Student: What is the target, and where does the binder sit on it?

Tutor: It is NusB, a transcription antitermination protein from Parvularcula sp. The site is mostly helical, with a few loop residues, and mixes nonpolar and polar side chains. The structures and binding effects we discuss are inferred by computation, not observed.

Student: The target sequence is MTPDPLQRRLTARLAAVQALYQMDASGAGIDSVVSEFRAHWIGADIDGDRFADADAGFFEDIVRGVVRLQMKIDPAIERRLVSRWTLSRLDATARAILRSGAYELIQHPSTPAAVIADQYVEIAKGFFGEGDEPKFINAALDGLARDIRADEFAGESARRT

The starting 65-residue minibinder is GKDELRRLLNRLKGEYEDRAAETTSVAKKKRYKEIVERLHPLLFELAKPGANVEAVAAKVEGALQ

The two are predicted to dock like this:
Amino acid sequence: MTPDPLQRRLTARLAAVQALYQMDASGAGIDSVVSEFRAHWIGADIDGDRFADADAGFFEDIVRGVVRLQMKIDPAIERRLVSRWTLSRLDATARAILRSGAYELIQHPSTPAAVIADQYVEIAKGFFGEGDEPKFINAALDGLARDIRADEFAGESARRT
Amino acid sequence: GKDELRRLLNRLKGEYEDRAAETTSVAKKKRYKEIVERLHPLLFELAKPGANVEAVAAKVEGALQ
């Protein structure tokens, strides 16, 4: 039995966040981390109950895409942080989540910004639980979406203006 | 349960992050950061659909080595 498409993408996003965290925290190389995740998480065979190749492809797309576009992604995130804060001062898990979310906002215009935010907030709740961190991530992703996808928000200004 | 284990893991992570920030010892800072790096995969395992909470809990002591 295969989860619905949204659940399969959520799982790939979760793995990508963890992989990016590990690269950031340990300095591990991208090829090594991607290979390890594909072998141990995505490629595990339970008698025909494997994840689809699209999930593995989406995972790798995010991880490599964040690295490839980091010079665009990181400044975009930093514009949404409080004055004088840098991305390096952010919790490393939250940083990985925001990098993944920003990547998708830039490179996957067919995925609605609201879907991206919802998926990464759910991932944040998986790591942090309910509380300040998922709320912060939600606000940051909303701001990023408005910066990156201004036309998606045309005619609908920030809610509760 | 799952929520209680997640709270424990986040508390431990925060404690070792604080220790890493406070110590002037290079060796202790490295060890504390390594403990944080070992705790984070446990949070990842717990965040997965269908997580085996008991199996994750069994790994906590080893992560603190």

What does N10->K do in the binder's first helix?

Tutor: Predicted binding is greatly reduced. N10 hydrogen bonds to the backbone of target F127, while the lysine mutant has no reliable placement. A short, neutral amide probably suits that backbone better than a long, charged chain.

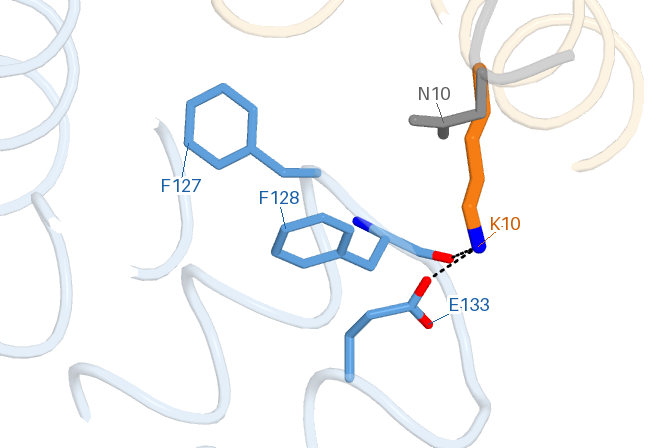
N10->K near target F127 and F128, with the old side chain gray, the new one orange and target residues blue. These views use one predicted model apiece and draw its polar contacts as dashes; only those that persist from model to model count as bonds in the text.

Student: And K48->L, in the loop after the second helix?

Tutor: The modelled interface improves greatly, and this mutant becomes the working design. Lysine only grazes target L14, whereas leucine rests against it, plausibly extending a hydrophobic contact.

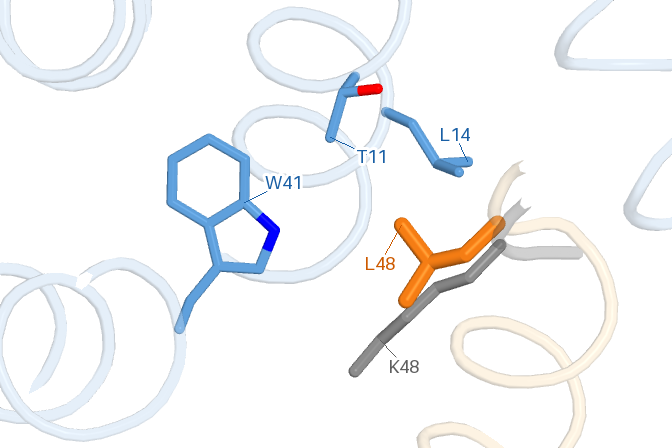
K48->L with target T11, L14 and W41.

Student: What about E37->A/H40->N, both in the second helix?

Tutor: That is expected to be a much weaker binder. E37 lies against target A25 and S26, but alanine merely brushes target Y21. H40 hydrogen bonds to target Q18 and T93 and packs against Y21, T93 and F127. Asparagine keeps both bonds, but of that packing only Y21 remains. Either substitution could be responsible.

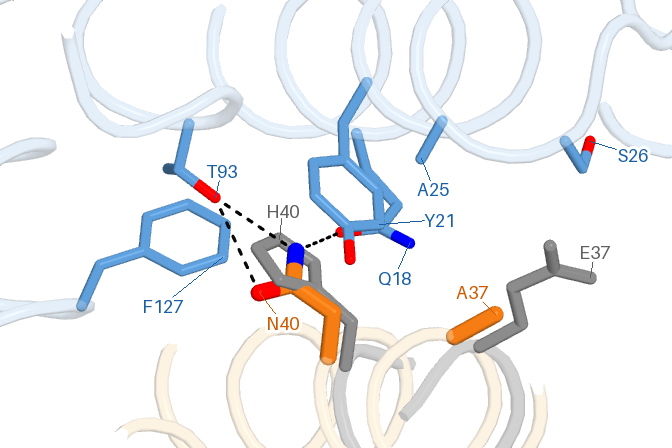
E37->A/H40->N with target Q18, Y21, A25, S26, T93 and F127.

Student: How does F44->R fare, further along that helix?

Tutor: It is far less likely to bind, by the model. F44 nestles among target L14, A15, Q18, F37 and F127, and with arginine no dependable complex emerges. Burying a charge in these mostly nonpolar surroundings is probably costly.

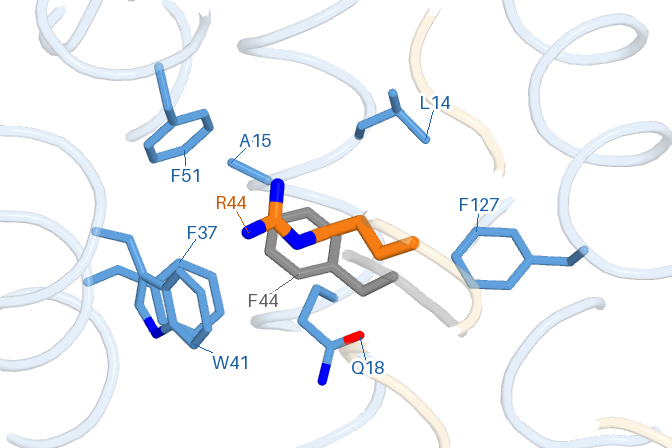
F44->R with target L14, A15, Q18, F37 and F127.

Student: And E37->P?

Tutor: Predicted binding is essentially unchanged, so the working design stays. Proline keeps the contact with target A25 and loses S26. The glutamate's charge seems dispensable.

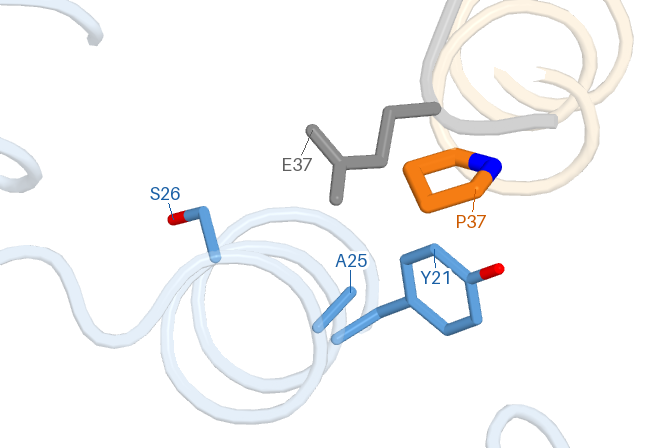
E37->P with target Y21, A25 and S26.

Student: What happens with F44->Y?

Tutor: The modelled interface holds about level, and we keep phenylalanine. Tyrosine preserves the ring's contacts, also touches target W41 and hydrogen bonds to its backbone. That bond may only repay the cost of taking the hydroxyl out of water.

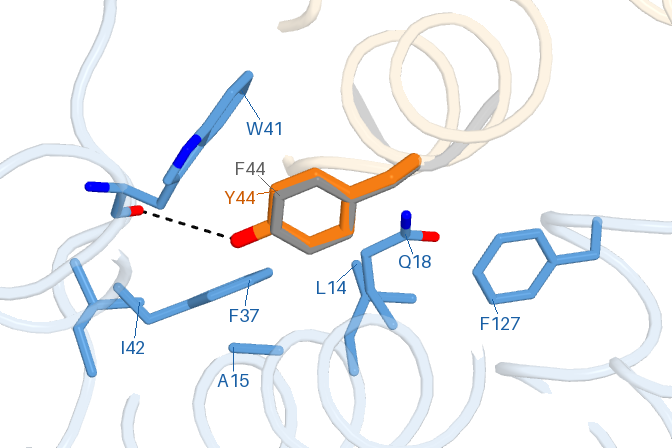
F44->Y with target L14, A15, Q18, F37, W41 and F127.

Student: And E37->S/F44->I?

Tutor: The modelled interface deteriorates sharply. Serine makes no lasting target contact. Isoleucine keeps target L14, Q18 and F127 and reaches F51, but loses A15 and F37. Elsewhere, binder P41 meets target Q18 and binder L48 meets target T11 and R50, while binder A47 leaves target L14. A branched chain may fill the ring's space poorly, though the two substitutions cannot be separated.

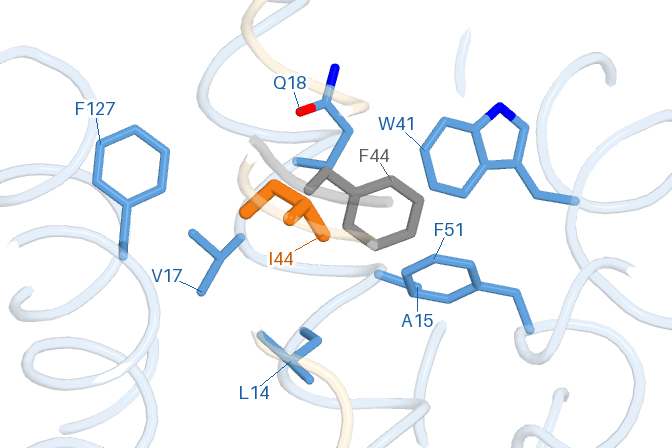
F44->I with target L14, A15, Q18, F51 and F127.

Student: What does H40->Q do?

Tutor: Predicted binding is reduced. Glutamine still hydrogen bonds to target Q18 and T93 and touches Y21, but no longer packs against T93 or F127. Binder L48 gains a contact with target W41, which does not make up for it. Histidine's ring seems to supply a fit that hydrogen bonds alone cannot.

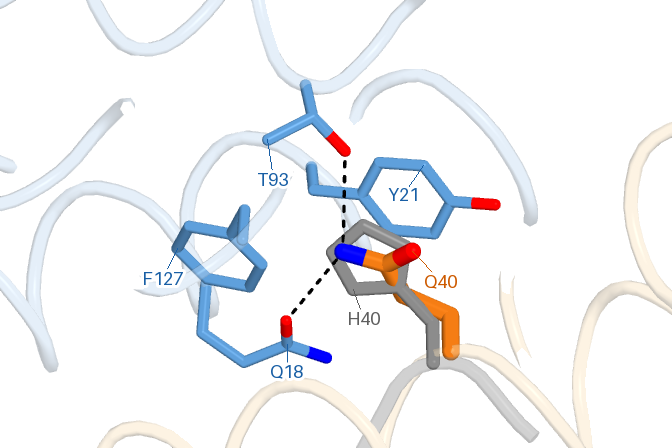
H40->Q with target Q18, Y21, T93 and F127.

Student: How about L43->F, also in the second helix?

Tutor: Expect a much weaker binder, by the model. Both side chains touch target F127, but with phenylalanine, binder R6, F44 and A47 lose target G129, F127 and L14, respectively. Binder H40 does gain packing against target Q18. The bulkier ring may push its neighbours out of position.

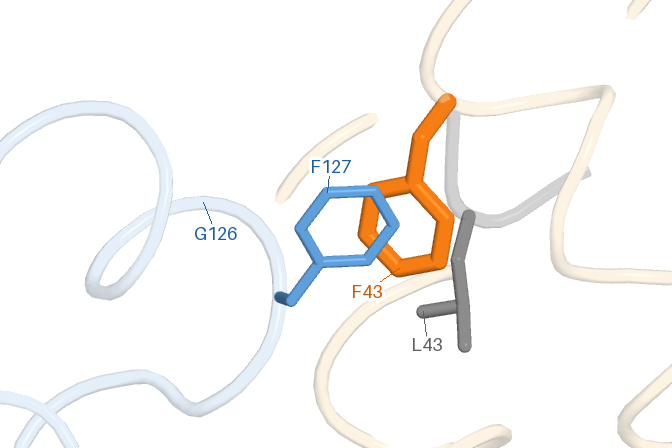
L43->F with target G126 and F127.

Student: And A47->I, near that helix's end?

Tutor: Predicted binding falls steeply. Alanine sits against target L14 and G126, and isoleucine keeps both while adding F127. Those contacts do not explain the drop, though the space may be too tight for a branched chain.

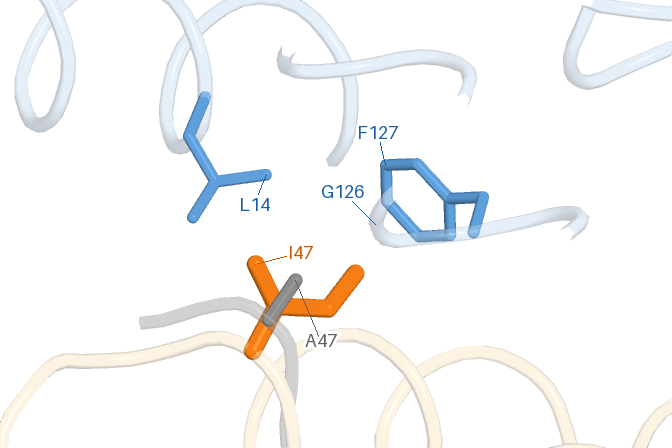
A47->I with target L14, G126 and F127.

Student: What about H40->Y?

Tutor: This mutant is much less likely to bind, by the model, and has no trustworthy bound arrangement. Tyrosine is probably too long for histidine's place, and lacks the ring nitrogens suited to bridging target Q18 and T93.

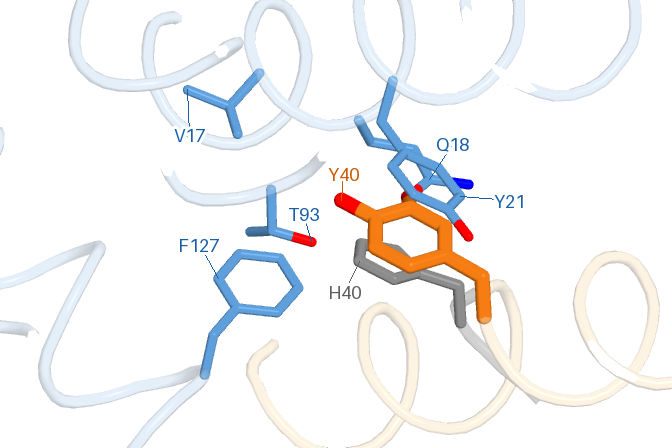
H40->Y with target Q18, Y21, T93 and F127.

Student: And E37->H/H40->Y?

Tutor: Predicted binding is again greatly reduced. The complex is too uncertain to assign contacts to either residue. H40->Y does this alone, so we learn little about histidine at binder position 37.

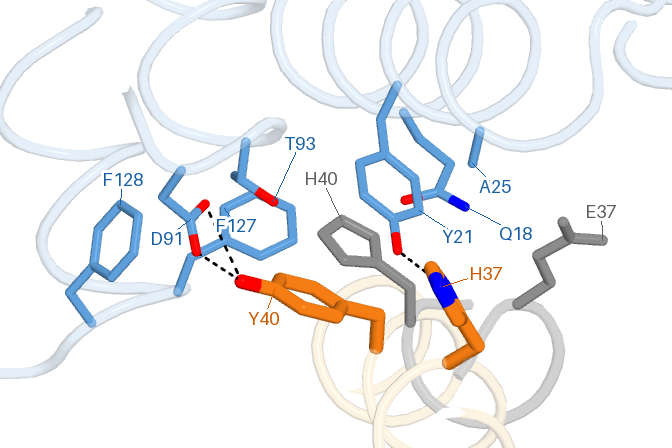
E37->H/H40->Y with target Q18, Y21, A25, T93 and F127.

Student: How does H40->S compare with the working design?

Tutor: The modelled interface deteriorates greatly. Serine retains the bond to target Q18 and the contact with Y21, but loses T93 and F127 altogether. It appears too short to span this part of the site.

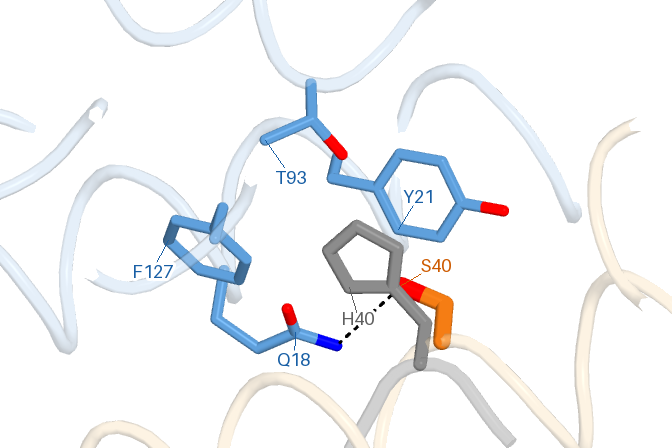
H40->S with target Q18, Y21, T93 and F127.

Student: What about A27->E/E37->Q, both in the second helix?

Tutor: Predicted binding is improved, and the pair joins L48 in the working design. Glutamine keeps the packing against target A25 and S26 and adds a hydrogen bond to the A25 backbone. Its amide can donate to a carbonyl, which a charged glutamate cannot. Binder position 27 has no lasting target contact before or after, so glutamine is the likelier cause, but neither substitution appears alone.

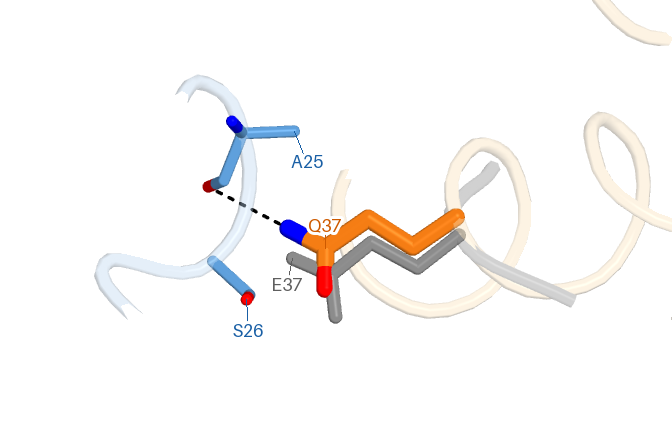
E37->Q with target A25 and S26.

Student: And H40->Y/P49->L?

Tutor: It is expected to be a far weaker binder. P49, in the binder's loop, rests against target Q7, but this mutant cannot be placed with confidence. Tyrosine has that effect by itself in the earlier working design, so the leucine's contribution remains unknown.

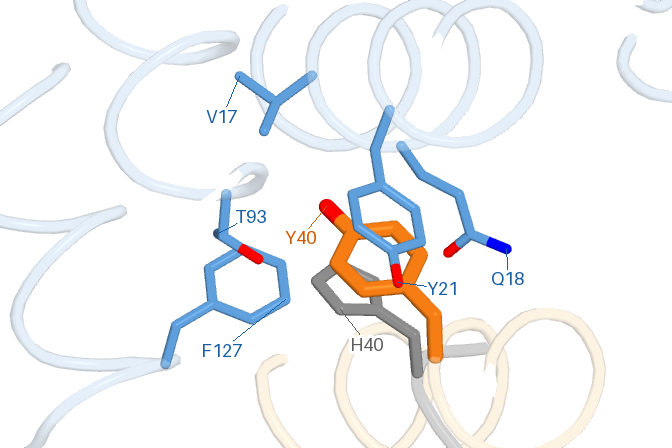
H40->Y with target Q18, Y21, T93 and F127.

Student: What does P41->R do in the second helix?

Tutor: The modelled interface improves, and the working design takes on this substitution. Proline only skims target Q18 and Q22. Arginine hydrogen bonds to target Q22, forms a salt bridge with E36 and lies against W41. Its long chain and charged tip seem well matched to that aromatic and polar patch, and removing proline may also steady the helix.

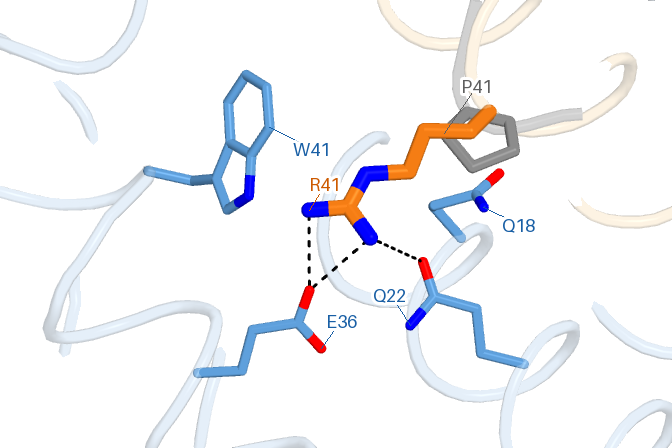
P41->R with target Q18, Q22, E36 and W41.

Student: Which design is best overall?

Tutor: That one, carrying A27->E/E37->Q/P41->R/K48->L. It has a confidently modelled interface and is predicted to bind much more strongly than the starting design.

Its sequence is GKDELRRLLNRLKGEYEDRAAETTSVEKKKRYKEIVQRLHRLLFELALPGANVEAVAAKVEGALQ

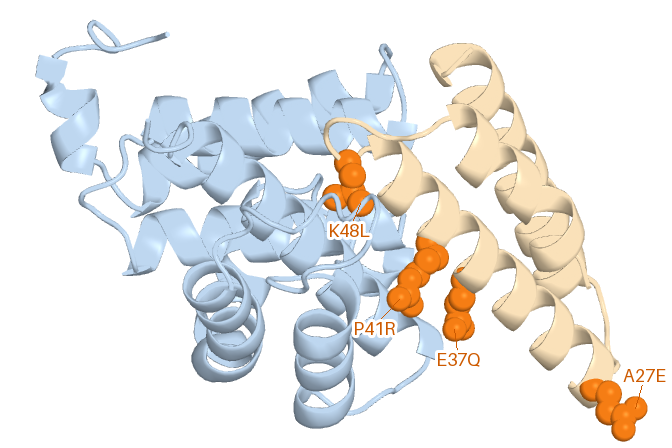
The whole final complex, with the target pale blue, the binder pale orange and side chains that differ from the start as orange spheres.

Student: So what does this target want from a binder?

Tutor: The predictions favor an interface carried mainly by the second helix. Binder position 40 wants histidine, which both bonds to target Q18 and T93 and packs against Y21 and F127. Position 44 wants an aromatic ring, phenylalanine or tyrosine, among target L14, F37 and F127. Beside it, the model prefers leucine at 43, alanine at 47 and leucine at 48.

Around that core, it favors binder N10 for the target F127 backbone, R41 for target Q22 and E36, and probably Q37 for the target A25 backbone. Binder K13 forms a salt bridge with target D91, and binder E17 brings a like charge close to that residue, but neither is varied here.

The predictions argue against lysine at binder position 10, arginine at 44, extra bulk at 43 or 47, and any of the tested replacements for H40. An added contact does not by itself mean better predicted binding, because the side chain must also fit its space.